# Redesigning a minibinder against a DPANN restriction endonuclease

The surface this binder covers combines one face of a helix, the neighboring strands and a loop carrying a tyrosine, with hydrophobic side chains lying among charged and polar ones. It belongs to a restriction endonuclease from the DPANN group, and the sequence may represent just one domain. The 63-residue minibinder meets it mainly through its first helix and the loop that follows. Nothing here is measured in a lab: all structures and binding effects are computational predictions.

Target sequence: MMTPEKIRGNQFEIWLEEFLKLQGYKNVLRDVEYHKDKNTFRQADISYNYIVSKNHLKLMIVEAKYSSNGYISYKLRAGEKEKSGQVIRRIDNLVDEVWERQNFIGADQSILVTNKKFENKVRTEAFKKGVKVLEGDDLQLLFKKFGYLGTIDESISKIDLRKHNLYKNVIYLDK

Starting binder: MKRKRRLTDDDYKFLELLLELDGIEPEDEDIKEKLLRAISGFPDIKDSLDVDMFVRRIRRKYR

A script picks the mutations, which are always in the binder. Each design is built on and compared with the best so far, which I call the working design.

## The binder's first helix

L17E is worth a look, because it is predicted to impair binding severely. The binder's Leu17 rests against the target's Asp138, Leu141 and Leu142, whereas the glutamate version cannot be placed on the target with confidence. A likely reason is that it brings a negative charge up against two leucines and an aspartate that would repel it. Leucine stays.

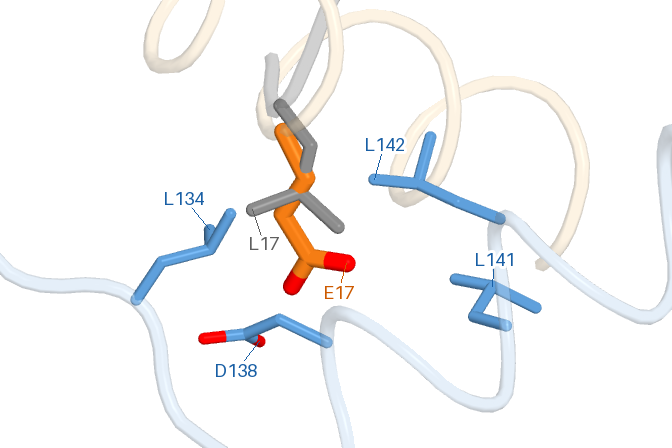
L17E near the target's Leu134, Asp138, Leu141 and Leu142, with the old side chain gray, the new one orange and target residues blue. Throughout, dashed lines are the polar contacts of just the one model drawn; only those that persist from model to model count as bonds in the text.

The model says L21A greatly weakens the interface. The binder's Leu21 lies against the target's Tyr25 and Leu134 and makes a backbone hydrogen bond to its Tyr48. With alanine, no reliable binding mode emerges. Alanine has the same backbone groups, so the missing hydrophobic bulk is the probable cause, and the mutation is dropped.

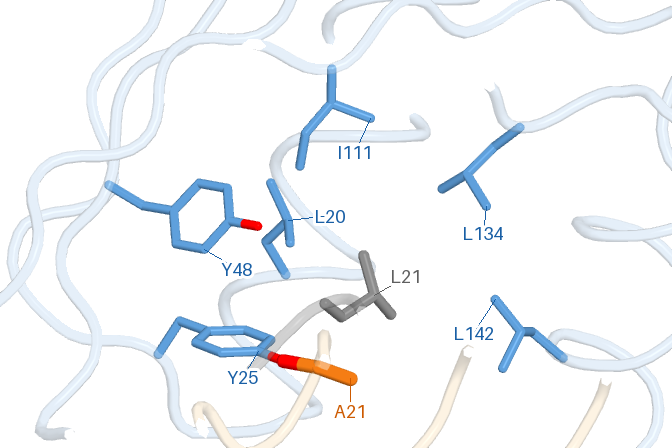
L21A with the target's Leu20, Tyr25, Tyr48, Ile111, Leu134 and Leu142.

The predicted outcome of L18N is a loss of binding. The binder's Leu18 only grazes the target's Tyr25 and Phe146, and asparagine is similarly distant from the target's Gln23, Tyr25 and Leu142. Such faint contacts explain little, though a polar amide may be poorly suited to these mostly hydrophobic surroundings. Leu18 is retained.

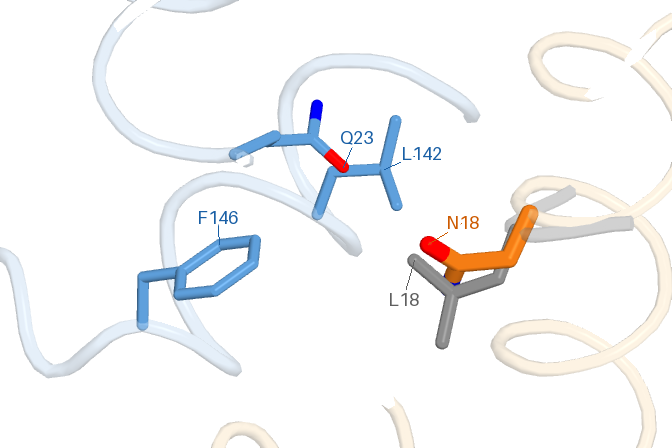
L18N beside the target's Gln23, Leu142 and Phe146.

All told, the L17I variant is expected to bind about as well as the working design. Isoleucine keeps leucine's contacts with the target's Asp138, Leu141 and Leu142 and adds its Leu134. Together with the glutamate result, this suggests that hydrophobic character matters more here than exact branching. With no clear gain, the mutation is not adopted.

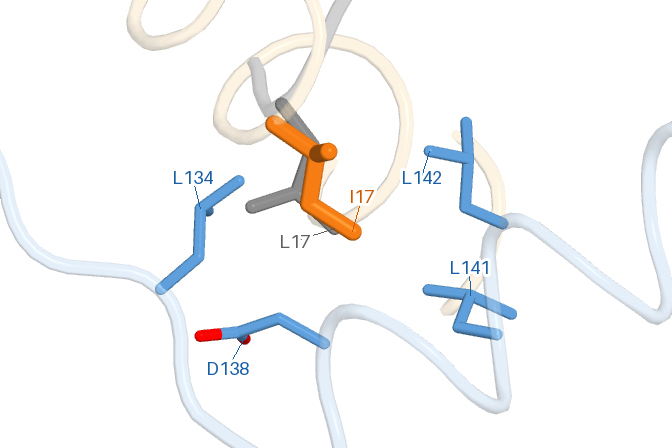
L17I among the target's Leu134, Asp138, Leu141 and Leu142.

Applied to the working design, D22Y strongly disfavors binding in the model. The binder's Asp22, at the end of the helix, hydrogen-bonds to the target's Tyr25. The tyrosine variant yields no trustworthy complex, perhaps because a large ring cannot fit where a short polar group makes that bond. The starting sequence remains the working design.

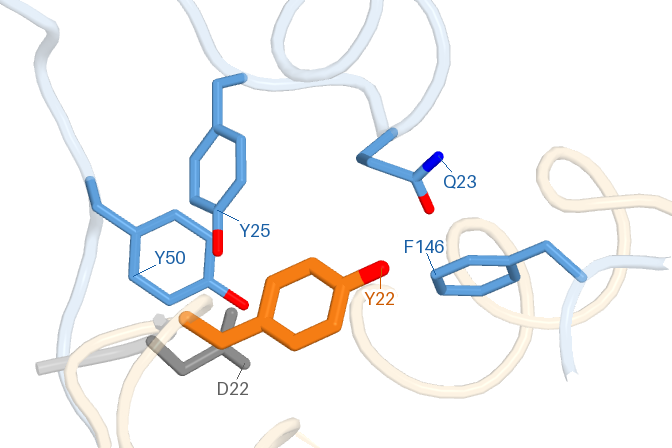
D22Y near the target's Gln23, Tyr25, Tyr50 and Phe146.

## Along the helix and into the adjoining loop

Modeling suggests that, with F14Y and I24L together, the binder gains affinity. Its Phe14 sits against the target's Leu142, Lys145 and Phe146, while Tyr14 contacts Leu141, Leu142 and Lys145. In the binder's loop, Ile24 hardly reaches the target's Lys132, but Leu24 makes a backbone hydrogen bond to it. This design alone cannot tell us which mutation helps. Both go into the working design.

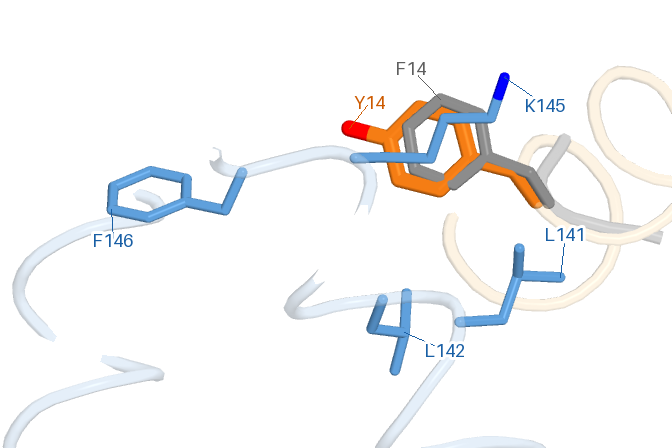
F14Y against the target's Leu141, Leu142, Lys145 and Phe146.

L21F deserves a look, because it impairs predicted binding. In the working design, the binder's Leu21 touches the target's Tyr25 and bonds through its backbone to Tyr48. Phenylalanine keeps both and also reaches the target's Phe19, Leu20, Ile111, Leu134 and Leu142, while the binder's Tyr14 loses the target's Leu141. More contact need not mean a better fit, and the ring may crowd the site and nudge the helix. Since alanine also fares poorly, leucine looks well sized, and it stays.

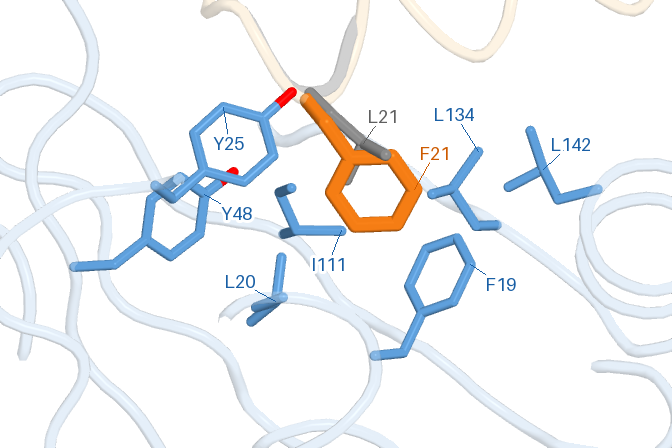
L21F surrounded by the target's Phe19, Leu20, Tyr25, Tyr48, Ile111, Leu134 and Leu142.

The model says D11E leaves the interface about as strong as before. Either acid at binder position 11 forms a salt bridge with the target's Lys145, whose flexible side chain can presumably accommodate both lengths. The binder's Arg5 is no longer close to that like-charged lysine, but this brings no evident benefit. Asp11 is kept.

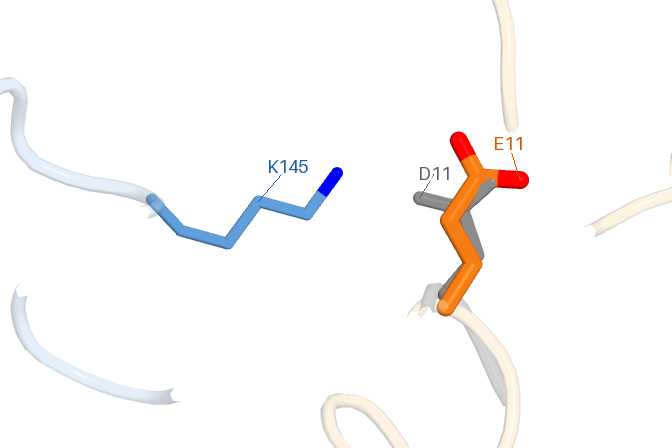
D11E next to the target's Lys145.

The computed outcome of Y14F is a gain in binding. The restored phenylalanine keeps tyrosine's contacts with the target's Leu141, Leu142 and Lys145 and recovers its Phe146, which the binder's Leu18 and Phe42 now touch as well. A ring without a hydroxyl seems to suit this hydrophobic cluster better. This becomes the working design. It differs from the start only by I24L, which points to that mutation as the source of the earlier gain.

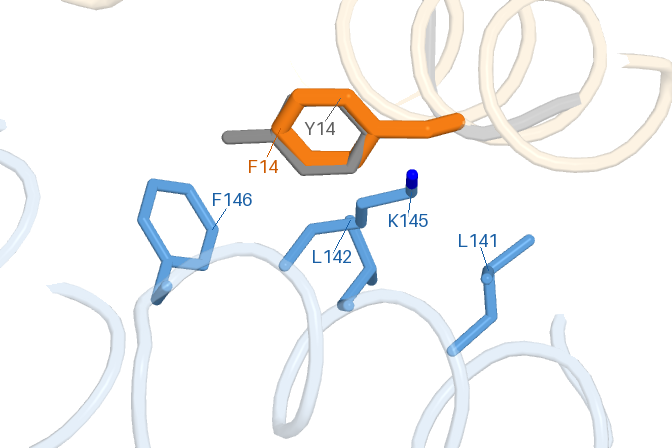
Y14F against the target's Leu141, Leu142, Lys145 and Phe146.

All told, the G23S variant is predicted to bind much more weakly. The binder's Gly23, just past the helix, makes a backbone hydrogen bond to the target's Gln109. Serine also hydrogen-bonds to Gln109 and presses against it and the target's Tyr50, while the binder's Glu25 loses its packing with Gln109. Glycine can adopt backbone angles that strain other residues, so this turn may need its flexibility or simply its small size. It stays.

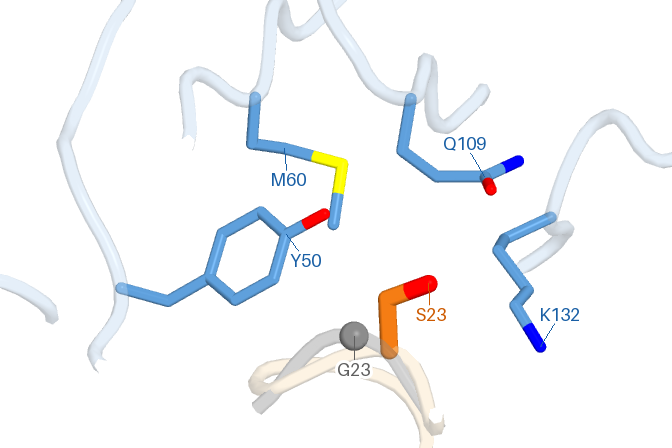
G23S near the target's Tyr50, Met60, Gln109 and Lys132.

Applied to the working design, E20I favors binding in the model. The binder's Glu20 lies along the target's Lys132 and forms a salt bridge with it, and isoleucine keeps only the packing. Elsewhere, the binder's Leu24 gains a backbone hydrogen bond to the target's Gln109 and its Tyr62 meets the target's Lys132, although binder residues Leu17 and Glu25 lose packing against the target's Leu141 and Gln109, respectively. Covering the lysine's hydrocarbon stem may be worth more than pairing with its charge. E20I is carried forward.

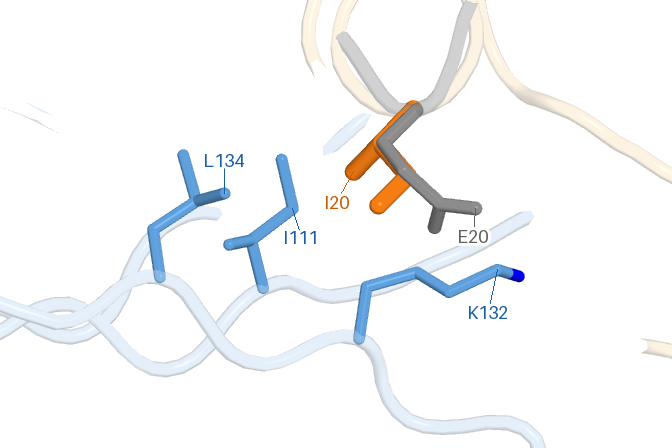
E20I with the target's Ile111, Lys132 and Leu134.

## Loop residues and polar side chains

Modeling suggests that, with D30Y and F42D, the binder loses a great deal of affinity. Its Asp30 only skims the target's Val52 and Ser53, whereas its Phe42 rests on the target's Phe146. Neither replacement holds a stable contact, and the binder's Leu24 loses its backbone bonds to the target's Gln109 and Lys132. Trading an aromatic partner for a charge is a plausible cause, but the two mutations are not tested apart. Both are discarded.

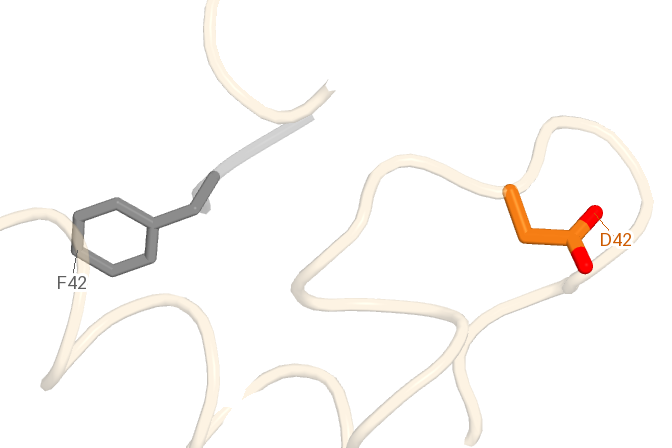
F42D, with the old binder laid onto the new pose and no target residue close enough to draw.

The pairing of K13R and D22N is worth a look, because it hardly moves predicted binding. Like lysine, the binder's Arg13 forms a salt bridge with the target's Asp138 and leans on its Leu141. The binder's Asn22 still touches and hydrogen-bonds to the target's Tyr25, though without aspartate's additional backbone bond. Both mutations preserve the main local chemistry, and neither is adopted.

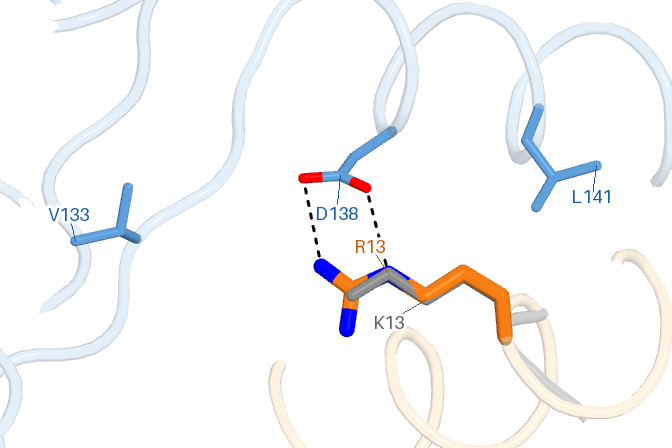
K13R beside the target's Val133, Asp138 and Leu141.

The model says K46R with M53E leaves the strength of the interface essentially intact. These positions lie in the binder's third and fourth helices and make no lasting target contact before or after, which fits the outcome. Some contacts shift elsewhere, including loss of the binder's Leu24 backbone bonds, so those bonds alone seem not to decide the result. The working design stands.

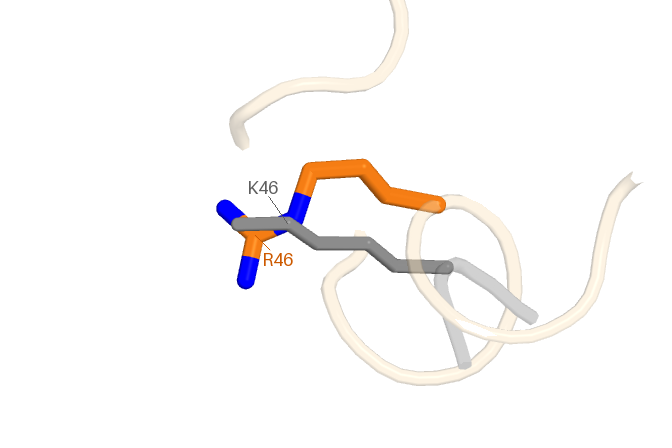
K46R, with no target residue near enough to be shown.

The predicted outcome of D22N alone is no real change in binding. Again the binder's asparagine gives up the backbone bond to the target's Tyr25 but keeps the other hydrogen bond and the packing. Given the tyrosine result, the position appears to need a compact polar group, with the charge optional. Asp22 remains.

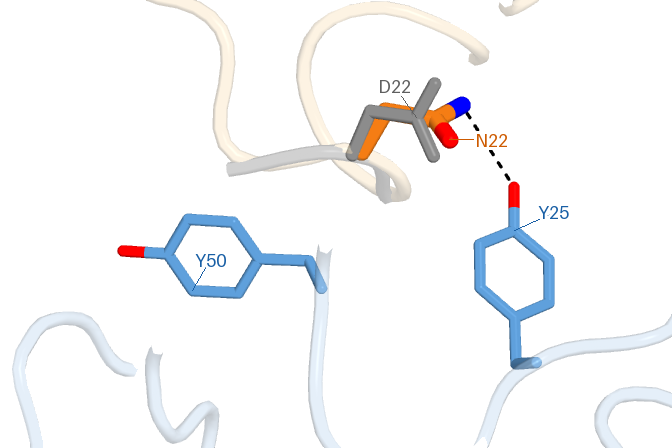
D22N next to the target's Tyr25 and Tyr50.

All told, the K13R single variant binds no differently in the model. Both side chains offer a positive tip to the target's Asp138 and a hydrocarbon stem to its Leu141, which probably makes them interchangeable. The binder's Leu17 and Ile20 pick up the target's Leu134 without a clear payoff, so Lys13 is kept.

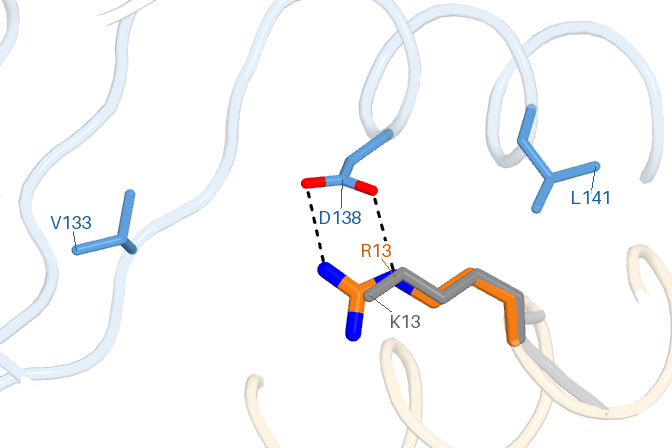
K13R alone, with the target's Val133, Asp138 and Leu141.

Applied to the working design, R3K is computed to be binding-neutral. Neither residue, in the binder's N-terminal loop, engages the target consistently, and the charge is unchanged. The binder's Glu25 regains packing with the target's Gln109, to no apparent effect. Arg3 stays.

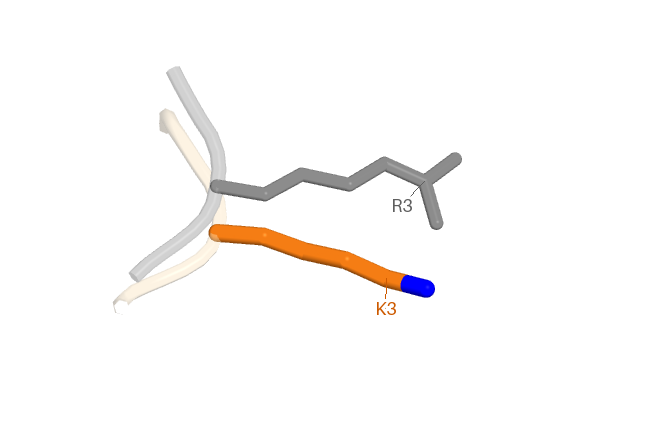
R3K, with no target residue within drawing range.

## The helix face and the strand-facing loop

Modeling suggests that, with F14Y and L21F, the binder loses much of its affinity. Its Tyr14 touches the same target residues as Phe14, but its Phe42 loses the target's Phe146. The binder's Phe21 again reaches beyond leucine to the target's Phe19, Leu20, Ile111, Leu134 and Leu142, and it lacks leucine's backbone bond to the target's Tyr25. Each substitution is the less favored option in an earlier comparison, so both may contribute. Neither is kept.

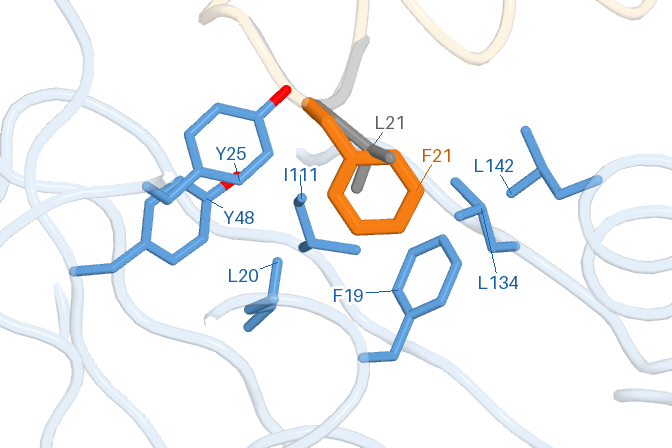
L21F, made together with F14Y, among the target's Phe19, Leu20, Tyr25, Tyr48, Ile111, Leu134 and Leu142.

E25D with D30E merits a look, because it sharply impairs predicted binding. The binder's Glu25 forms a salt bridge with the target's Lys58 and a hydrogen bond with its Gln109, while Asp25 holds neither. At binder position 30, a faint brush with the target's Val52 and Ser53 gives way to no stable contact. The binder shifts, losing its Leu24 backbone bonds and the contact between its Phe42 and the target's Phe146. Aspartate may be too short at position 25, although D30E could share the blame. Both are dropped.

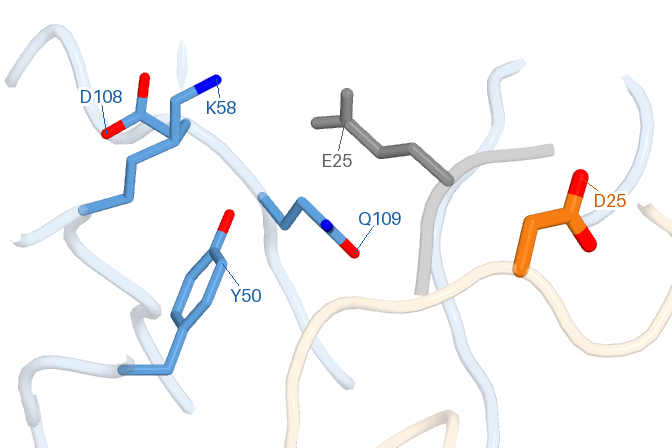
E25D near the target's Tyr50, Lys58, Asp108 and Gln109.

## The resulting interface

The best design overall carries E20I and I24L. It is predicted to bind far better than the starting sequence, and its interface is modeled with confidence.

Final binder: MKRKRRLTDDDYKFLELLLILDGLEPEDEDIKEKLLRAISGFPDIKDSLDVDMFVRRIRRKYR

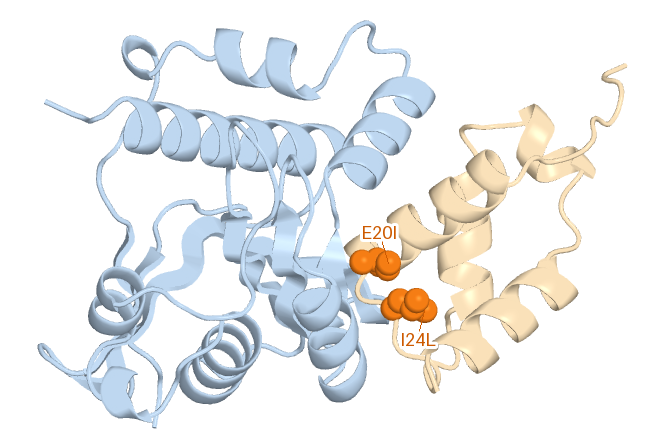
The whole final complex, with the target pale blue, the binder pale orange and side chains that differ from the start as orange spheres.

The predictions favor a hydrophobic face on the binder's first helix. That means phenylalanine over tyrosine at position 14, against the target's Leu141, Leu142 and Phe146, leucine or isoleucine at 17, and leucine at 18. Binder position 21 prefers leucine against the target's Tyr25, and position 20 does better with isoleucine than glutamate alongside the target's Lys132.

Around that face, the model accepts either acid at binder position 11 for the target's Lys145, lysine or arginine at 13 for its Asp138, and aspartate or asparagine at 22 for its Tyr25. In the adjoining loop it favors Gly23 and Leu24, whose backbones meet the target's strands. The binder's Glu25, reaching the target's Lys58, and Phe42, resting on its Phe146, also look worth keeping, though that evidence comes only from paired mutations.

The predictions argue against a negative charge at binder position 17, a polar amide at 18, a much smaller or larger residue at 21, a bulky ring at 22, and even a side chain as small as serine's at 23. Extra contacts alone are a poor guide, since several designs add them and are predicted to bind no better, or worse.